# Fitting an antibody Fv to a GNAT family protein

The surface covered by this antibody lay on a GNAT family protein from *Stenotrophomonas indicatrix*. It comprised a largely hydrophobic helix near the C-terminus, a proline-rich N-terminal segment, and neighbouring strands bearing both charged and nonpolar side chains.

Target sequence: MASHSAPSLPPAFQAHLRELVLPDAVAWSNYLSLPGVIEHTSWGDVSAEALQRQIVDHARNTRCRRWAILDSDGQLLGTVGLNDIDIEHHRAELAYDLSPAHQGRGLAIGAARAVIAWAHTALGCVRVQATVLDSNL

Starting antibody: VH: QVQLVQSGAEVKKPGASVKVSCKASGYTSSLDAYNWVRQAPGQGLEWMGNIIPHWGITNYNEKFKNRVTMTRDTSTSTVYMELSSLRSEDTAVYYCARAYLLVIDYWGQGTLVTVSS VL: DIVMTQSPDSLAVSLGERATINCKSSQSLLHSDTGINLLTWYQQKPGQPPKLLIYWADSRASGVPDRFSGSGSGTDFTLTISSLQAEDVAVYYCQNIAQPPRTFGGGTKVEIK

Predicted structure:
């Protein structure tokens, strides 16, 4: 039984993945704005407004996609995405960020790893770039 | 909570083509891939290929690459498999199967294709 | 192509006893960057499409009873039914999902002794 507003993820996985949507920007901003979370990263403005613009850009840009990682209650655990997708040359950059919250951490890491394996195996992507999640521990 | 509904059974003569449709309903994702798997009577499962509809990427089993085409219509959430130059040994049940992150988690009901003179 | 070899071809097991099915791949199915073994197990009953049982070699799909477990890594994988039930009579298949063609094993028919 799903308690979140997004459609349920397939039952084959413990983690939940769906397209990132505008309402996600608030929860996304909340954890990215926690002290130390984006320290030593290339993230700039992580306000909800800035993240909403990123979500709109991702939805319109055929060279990138980003997914929300959700727990069974619909709480945002992180995001995972593909940047600079070049199908002809079997290239993309995979990046993700995970909430520093302890609960659901294994589930979020598992989902990100599954997308990495999928991107390497299905799309021929090269190296993964990730935002450090544990800087606040 | 995904359902895959395939087109109905077909009887074909050798040398003809068959096009099987598979309509997905319920939750769908840009991570979805649709596999086509066939099973001849009394035999095991044989992977024919897949399509990732969002990017239009196809991967064919080399055994079928000159005879199989997989396409999609994203506006109707439908994928297609067309097999040409049919032979009697192509008689099988053809399954479409949705994969999420490489893992097949939903199967269609199957489409029997019978190839006989 | 990665060749998937299942053994035995058929297996007769008494109700409540353990059933063990082996699957061997000709190449490693371990995705080294993630540590995920890209191998699935399916159950197929007569007249039905296959049903997902185990993914990533050892993870049970939703709704699959605890008596089913998967193990192994790299090239050698095992499906275990700890206490066979009547409804477990089926053919079981492993599948390589590490690279195309995403080949299946030949199947193992499980029957009640």
């Amino acid at each position: 039984m799903a308690s979140h507003s997004a459609p349920s993820l397939p039952p084959a996985f413990q983690a939940h993945l769906r397209e990132l949507v505008l309402p996600d920007a608030v929860a996304w901003s909340n954890y990215l704005s926690l002290p130390g979370v984006i320290e030593h990263t290339s993230w700039g403005d992580v306000s909800a407004e800035a993240l909403q613009r990123q979500i709109v850009d991702h939805a319109r840009n055929t060279r990138c996609r980003r997914w929300a990682i959700l727990d069974s209650d619909g709480q945002l655990l992180g995001t995972v995405g593909l940047n600079d997708i070049d199908i002809e040359h079997h290239r993309a950059e995979l990046a993700y960020d995970l909430s520093p919250a302890h609960q659901g951490r294994g589930l979020a890491i598992g989902a990100a790893r599954a997308v990495i394996a999928w991107a390497h195996t299905a799309l021929g992507c090269v190296r993964v770039q990730a935002t450090v999640l544990d800087s606040n521990l | 909570q995904v359902q895959l509904v395939q087109s109905g059974a077909e009887v074909k003569k050798p040398g003809a083509s068959v096009k099987v449709s598979c309509k997905a309903s319920g939750y769908t994702s840009s991570l979805d891939a649709y596999n086509w798997v066939r099973q001849a009577p009394g035999q095991g499962l044989e992977w024919m290929g897949n399509i990732i509809p969002h990017w239009g990427i196809t991967n064919y089993n080399e055994k079928f690459k000159n005879r199989v085409t997989m396409t999609r219509d994203t506006s109707t959430s439908t994928v297609y498999m067309e097999l040409s130059s049919l032979r009697s040994e192509d008689t099988a049940v053809y399954y479409c199967a949705r994969a999420y992150l490489l893992v097949i988690d939903y199967w269609g009901q199957g489409t029997l294709v019978t190839v006989s003179s | 192509d990665i060749v998937m070899t299942q053994s035995p071809d058929s297996l007769a097991v008494s109700l409540g006893e353990r059933a063990t099915i082996n699957c061997k791949s000709s190449q490693s199915l371990l995705h080294s960057d993630t540590g995920i073994n890209l191998l699935t197990w399916y159950q197929q009953k007569p007249g039905q499409p296959p049903k997902l049982l185990i993914y990533w070699a050892d993870s049970r799909a939703s709704g699959v009873p605890d008596r089913f477990s998967g193990s192994g890594s790299g090239t050698d994988f095992t499906l275990t039914i700890s206490s066979l039930q009547a409804e477990d009579v089926a053919v079981y298949y492993c599948q390589n999902i590490a690279q195309p063609p995403r080949t299946f094993g030949g199947g193992t028919k499980v029957e009640i002794k």

Binding was never measured; all structures and outcomes here were computational predictions. Residues are numbered sequentially along each chain. Each step made one or two swaps in the parent sequence, the best design up to that point.

## 1. Heavy-chain Arg98 and light-chain His31

Changing heavy-chain arginine 98 to leucine and light-chain histidine 31 to tyrosine was predicted to give a far poorer binder than the parent sequence. His31 had rested against target Ala117 and His120, hydrogen-bonding to the latter, while Arg98 only grazed target Pro10. The variant could not be placed reliably on the target and was discarded. Loss of the hydrogen bond may have mattered, but neither swap could be blamed individually.

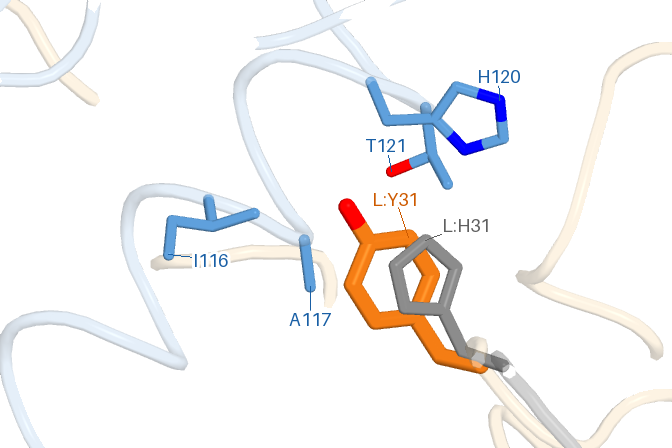
Light-chain histidine 31 (gray) to tyrosine (orange), with target Ile116, Ala117, His120 and Thr121 in blue. Throughout, dashed lines are the polar contacts of just the one model drawn; a bond that most other predictions lack is treated as absent in the text.

## 2. Heavy-chain Leu102

For heavy-chain leucine 102 to phenylalanine, the computed verdict was strongly detrimental. This CDR-H3 leucine had nestled against Trp118, Thr121 and Ala122 of the target helix, and no dependable complex emerged after the swap. Both side chains are hydrophobic, so the larger, rigid ring probably failed on shape. Leucine stayed.

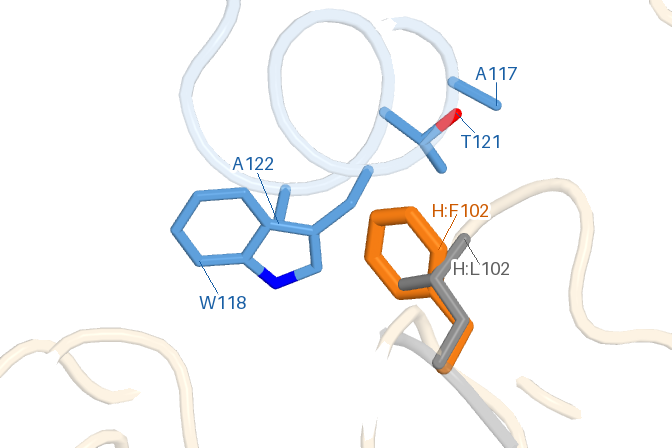
Heavy-chain leucine 102 to phenylalanine, overlaid on the parent complex beside target Trp118, Thr121 and Ala122.

## 3. Heavy-chain Leu102 and light-chain Arg102

If heavy-chain leucine 102 to phenylalanine was combined with light-chain arginine 102 to aspartate, binding was expected to weaken sharply. The arginine had only brushed target Thr121 and Ala122, and the variant's position was uncertain. Because phenylalanine alone had already caused a large loss, the effect of the charge reversal remained unknown. Neither swap was kept.

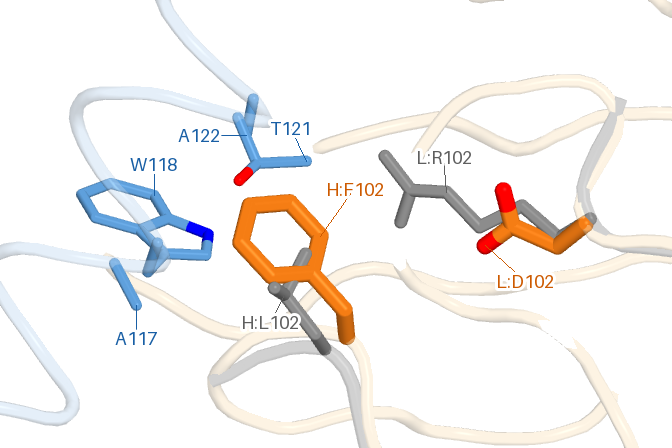
Heavy-chain leucine 102 to phenylalanine and light-chain arginine 102 to aspartate, overlaid on the parent complex near target Trp118, Thr121 and Ala122.

## 4. Heavy-chain Ser30 and light-chain Thr34

Next came heavy-chain serine 30 to tyrosine with light-chain threonine 34 to aspartate, which greatly worsened predicted binding. Ser30 had hydrogen-bonded to target Glu19 and Trp67, and Thr34 had leaned on target Arg113 and Ile116. Tyrosine may have crowded a small polar site, or aspartate may have spoiled nonpolar packing. No trustworthy structure distinguished these possibilities, and both swaps were dropped.

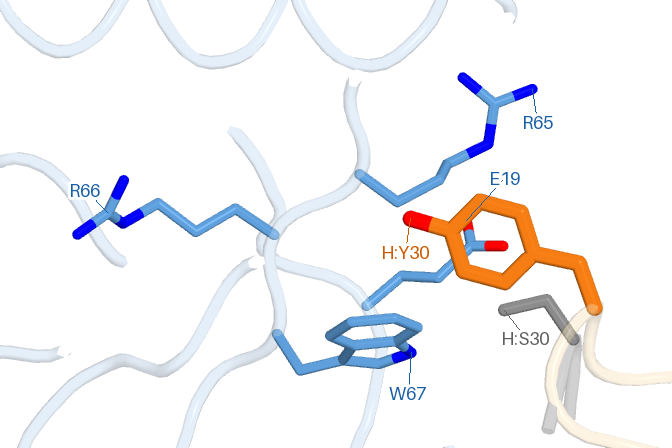
Heavy-chain serine 30 to tyrosine, with target Glu19, Arg65 and Trp67.

## 5. Heavy-chain Leu102 and Tyr106

Against the parent sequence, heavy-chain leucine 102 to tyrosine plus heavy-chain tyrosine 106 to leucine was predicted to leave a much poorer binder. Tyr106 had lain against target Pro11, but the variant's contacts could not be established. Although the swaps were not separated, the result agreed with step 2 in suggesting that a ring fitted badly beside target Trp118 and Ala122. The pair was rejected.

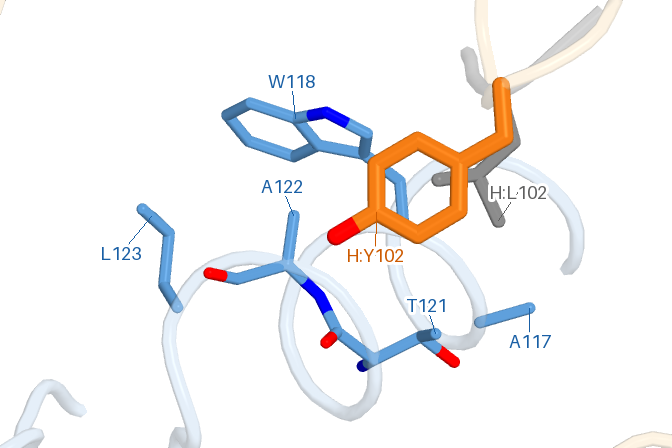
Heavy-chain leucine 102 to tyrosine, overlaid on the parent complex beside target Trp118, Thr121 and Ala122.

## 6. Heavy-chain Leu101

The heavy-chain leucine 101 to asparagine variant was computed to be severely impaired. Leu101 had sat among target Phe13, Leu17, Ala114, Val115 and Trp118; with asparagine, no convincing arrangement was found. Asparagine is close to leucine in size, but burying its amide without hydrogen-bond partners is costly, which probably explained the loss. Leucine was retained.

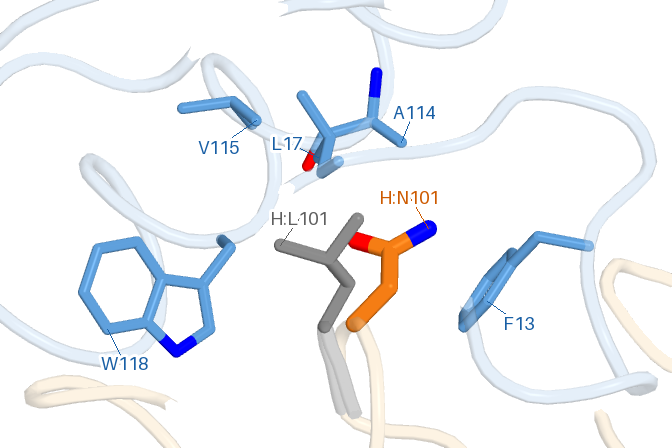
Heavy-chain leucine 101 to asparagine, overlaid on the parent complex among target Phe13, Leu17, Ala114, Val115 and Trp118.

## 7. Heavy-chain Arg98

If heavy-chain arginine 98 to threonine was introduced, binding was expected to stay about the same. The arginine's glancing contact with target Pro10 gave way to no consistent contact, and a few interactions shifted elsewhere. This peripheral side chain apparently contributed little directly. With nothing gained, the parent sequence stood.

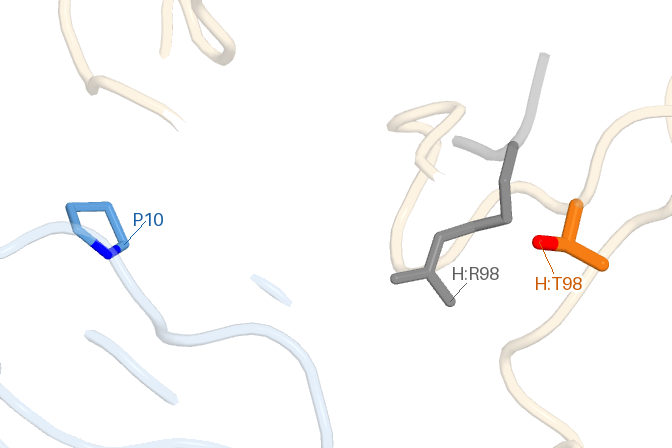
Heavy-chain arginine 98 to threonine, near target Pro10.

## 8. Light-chain Tyr55

A framework swap, light-chain tyrosine 55 to lysine, left modelled binding essentially alone. Tyrosine had contacted target Ala12 and Phe13 and hydrogen-bonded to the Ala12 backbone. Lysine kept only the Phe13 contact, and some heavy-chain packing also lapsed. Its long aliphatic stem may have stood in for the ring, but the swap was not adopted.

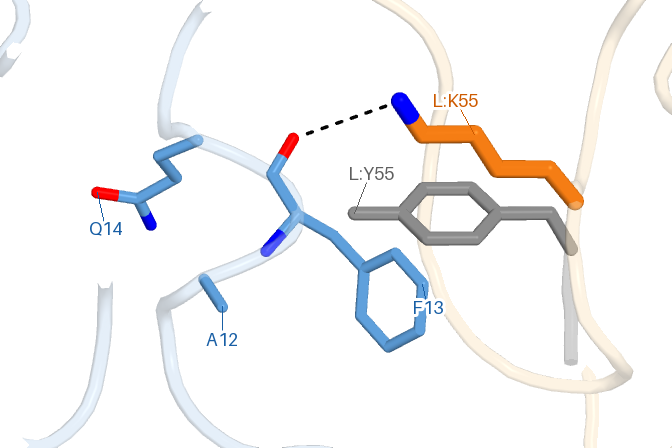
Light-chain tyrosine 55 to lysine, with target Ala12, Phe13 and Gln14.

## 9. Heavy-chain Arg98 and light-chain Ile36

Pairing heavy-chain arginine 98 to threonine with light-chain isoleucine 36 to glutamate was predicted to produce a far weaker binder. The threonine had been harmless alone, so suspicion fell on glutamate. Ile36 had packed against target Arg113, where an acid might seem to offer a salt bridge, yet no reliable complex resulted. The site may instead have needed nonpolar contact with the arginine's hydrocarbon stem. Both swaps were set aside.

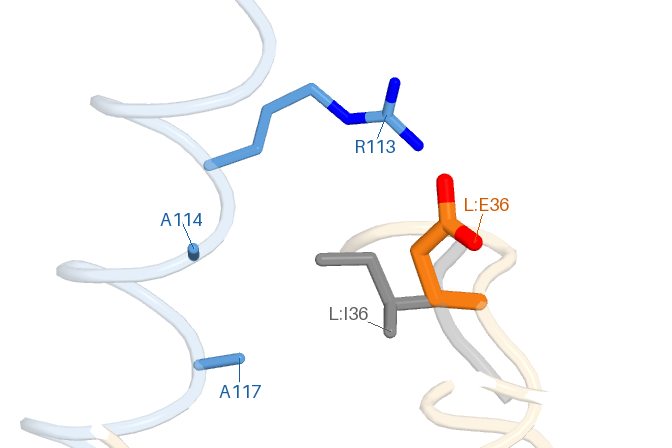
Light-chain isoleucine 36 to glutamate, overlaid on the parent complex near target Arg113, Ala114 and Ala117.

## 10. Light-chain Leu38

For light-chain leucine 38 to serine, the predicted verdict was highly detrimental. Leu38 had scarcely reached target Thr121, so its contacts did not explain why the variant lacked a well-defined placement. The leucine, which was kept, perhaps supported the neighbouring antibody loops.

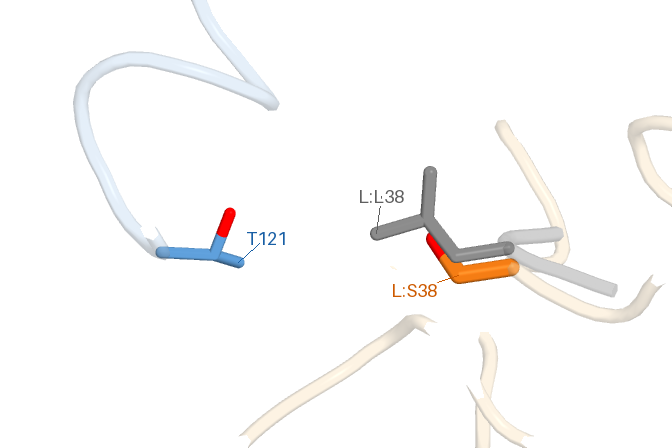
Light-chain leucine 38 to serine, near target Thr121.

## 11. Heavy-chain His54

When heavy-chain histidine 54 to phenylalanine was introduced, binding was expected to improve. Histidine had both packed against and hydrogen-bonded to target Arg65. Phenylalanine gave up the bond but covered Thr62 as well as Arg65, plausibly because a benzene ring offers a broad face well suited to arginine.

Heavy-chain Ser29 gained a hydrogen bond to target Glu19, as did heavy-chain Trp55 to the target Thr62 backbone, although heavy-chain Leu31 and Trp55 lost some packing. This variant became the parent sequence.

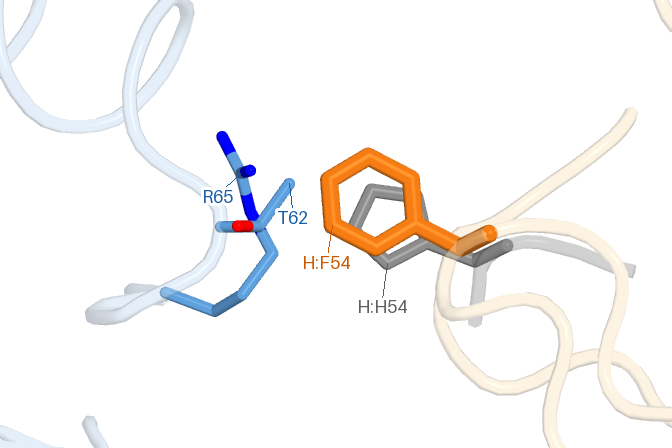
Heavy-chain histidine 54 to phenylalanine, with target Thr62 and Arg65.

## 12. Heavy-chain Ile52 and Tyr100

Two heavy-chain swaps followed, isoleucine 52 to leucine and tyrosine 100 to phenylalanine, which together improved predicted binding. Leu52 preserved the contact with target Ala122. Lacking a hydroxyl, Phe100 lost the hydrogen bond to the target Leu17 backbone, but it stayed against Phe13 and added Gln14. Heavy-chain Trp55 regained contact with target Ile85 while losing its bond to Thr62.

Closer packing may have outweighed the lost bonds, though neither swap could claim the gain alone. Both joined Phe54 in the parent sequence.

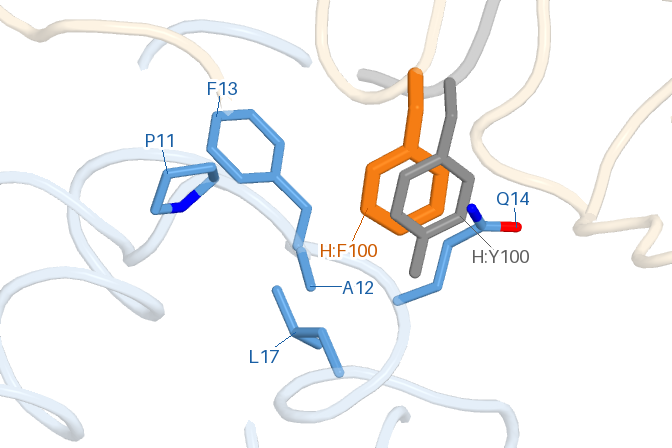
Heavy-chain tyrosine 100 to phenylalanine, with target Phe13, Gln14 and Leu17.

## 13. Heavy-chain Leu101

Against this parent sequence, heavy-chain leucine 101 to phenylalanine was predicted to give a poorer binder. The ring still met target Ala114, Val115 and Trp118, but exchanged Phe13 for Leu17. Elsewhere, new contacts appeared while heavy-chain Ile57 parted from target Ile87. Together with step 6, this suggested a pocket selective for shape as well as hydrophobicity. Leucine remained.

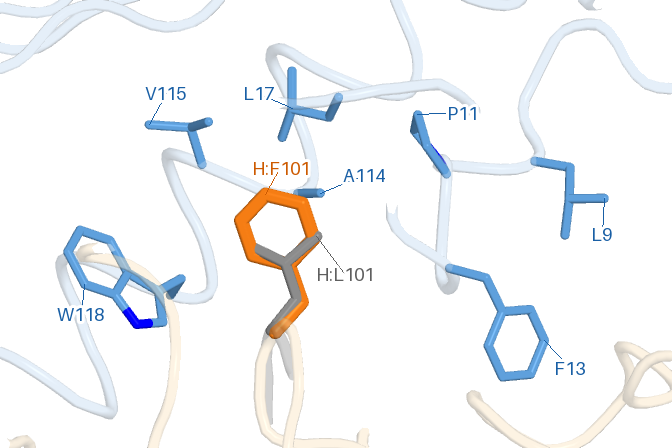
Heavy-chain leucine 101 to phenylalanine, among target Phe13, Leu17, Ala114, Val115 and Trp118.

## 14. Light-chain His31 and Ala98

The light-chain pair histidine 31 to tyrosine and alanine 98 to histidine was computed to be detrimental. Tyr31 maintained packing with target Ile116, Ala117 and His120 but lost the hydrogen bond to His120. His98, like alanine, merely skimmed target Thr121. The missing bond was a plausible cause, consistent with step 1, although tyrosine was never tested alone. Neither swap was carried forward.

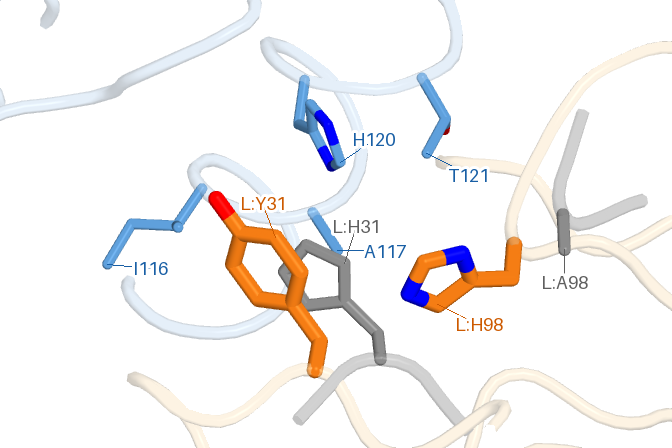
Light-chain histidine 31 to tyrosine and alanine 98 to histidine, with target Ile116, Ala117, His120 and Thr121.

## 15. Heavy-chain Leu31 and light-chain Arg60

If heavy-chain leucine 31 to phenylalanine and light-chain arginine 60 to tyrosine were introduced, binding was expected to change little. Phe31 added target Leu17 and Val115 to the existing Trp67 and Trp118 contacts, and Tyr60 reached target His4, whereas arginine had lacked a steady partner. However, the antibody shifted, losing a hydrogen bond to target Glu19 and another to Thr121. Gains and losses apparently cancelled, and the parent sequence was kept.

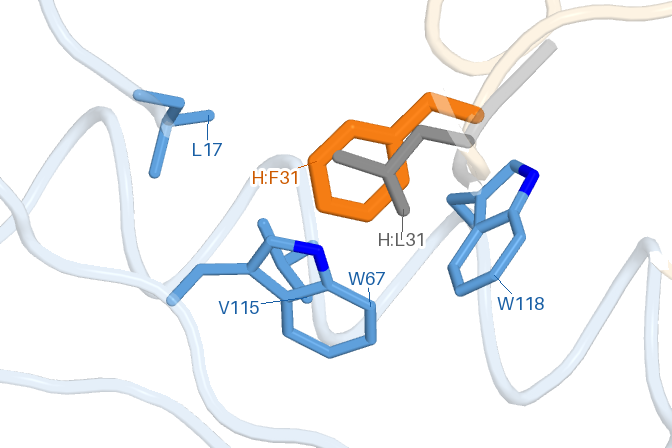
Heavy-chain leucine 31 to phenylalanine, with target Leu17, Trp67, Val115 and Trp118.

## The resulting design and the target's preferences

The best design came from step 12 and was predicted to bind far better than the start, although its modelled interface was only moderately certain. It carried three heavy-chain swaps: isoleucine 52 to leucine, histidine 54 to phenylalanine and tyrosine 100 to phenylalanine.

Final antibody: VH: QVQLVQSGAEVKKPGASVKVSCKASGYTSSLDAYNWVRQAPGQGLEWMGNILPFWGITNYNEKFKNRVTMTRDTSTSTVYMELSSLRSEDTAVYYCARAFLLVIDYWGQGTLVTVSS VL: DIVMTQSPDSLAVSLGERATINCKSSQSLLHSDTGINLLTWYQQKPGQPPKLLIYWADSRASGVPDRFSGSGSGTDFTLTISSLQAEDVAVYYCQNIAQPPRTFGGGTKVEIK

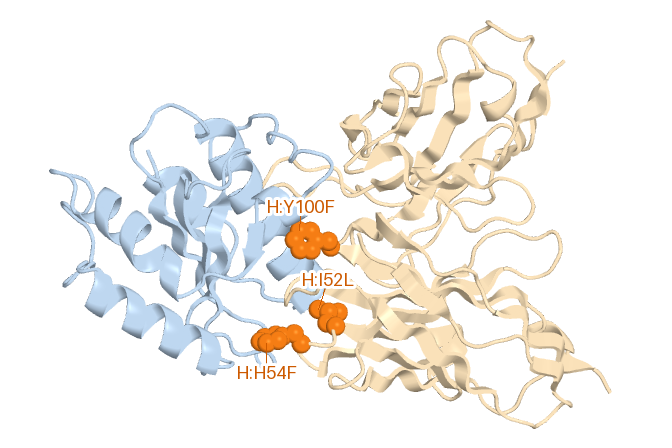
The whole final complex, with the target pale blue, the antibody pale orange and the side chains that differ from the start as orange spheres.

The predictions favored a hydrophobic centre, with heavy-chain Leu101 between target Phe13 and the Trp118 helix, and heavy-chain Leu102 along that helix. Around it they favored heavy-chain Phe54 against target Arg65 and, as a pair, heavy-chain Leu52 and Phe100 against target Ala122 and Phe13. Heavy-chain Trp55 and light-chain Trp56 supplied broad aromatic contacts but were never varied. Less certainly, the predictions supported compact hydrogen-bonding residues at the rim: heavy-chain Ser30 for target Glu19 and Trp67, and light-chain His31 for target His120.

They disfavored rings at heavy-chain positions 101 and 102, a polar amide at heavy-chain 101, serine in place of light-chain Leu38, and probably an acid in place of light-chain Ile36. Overall, they favored keeping the central leucines intact and refining the packing around them.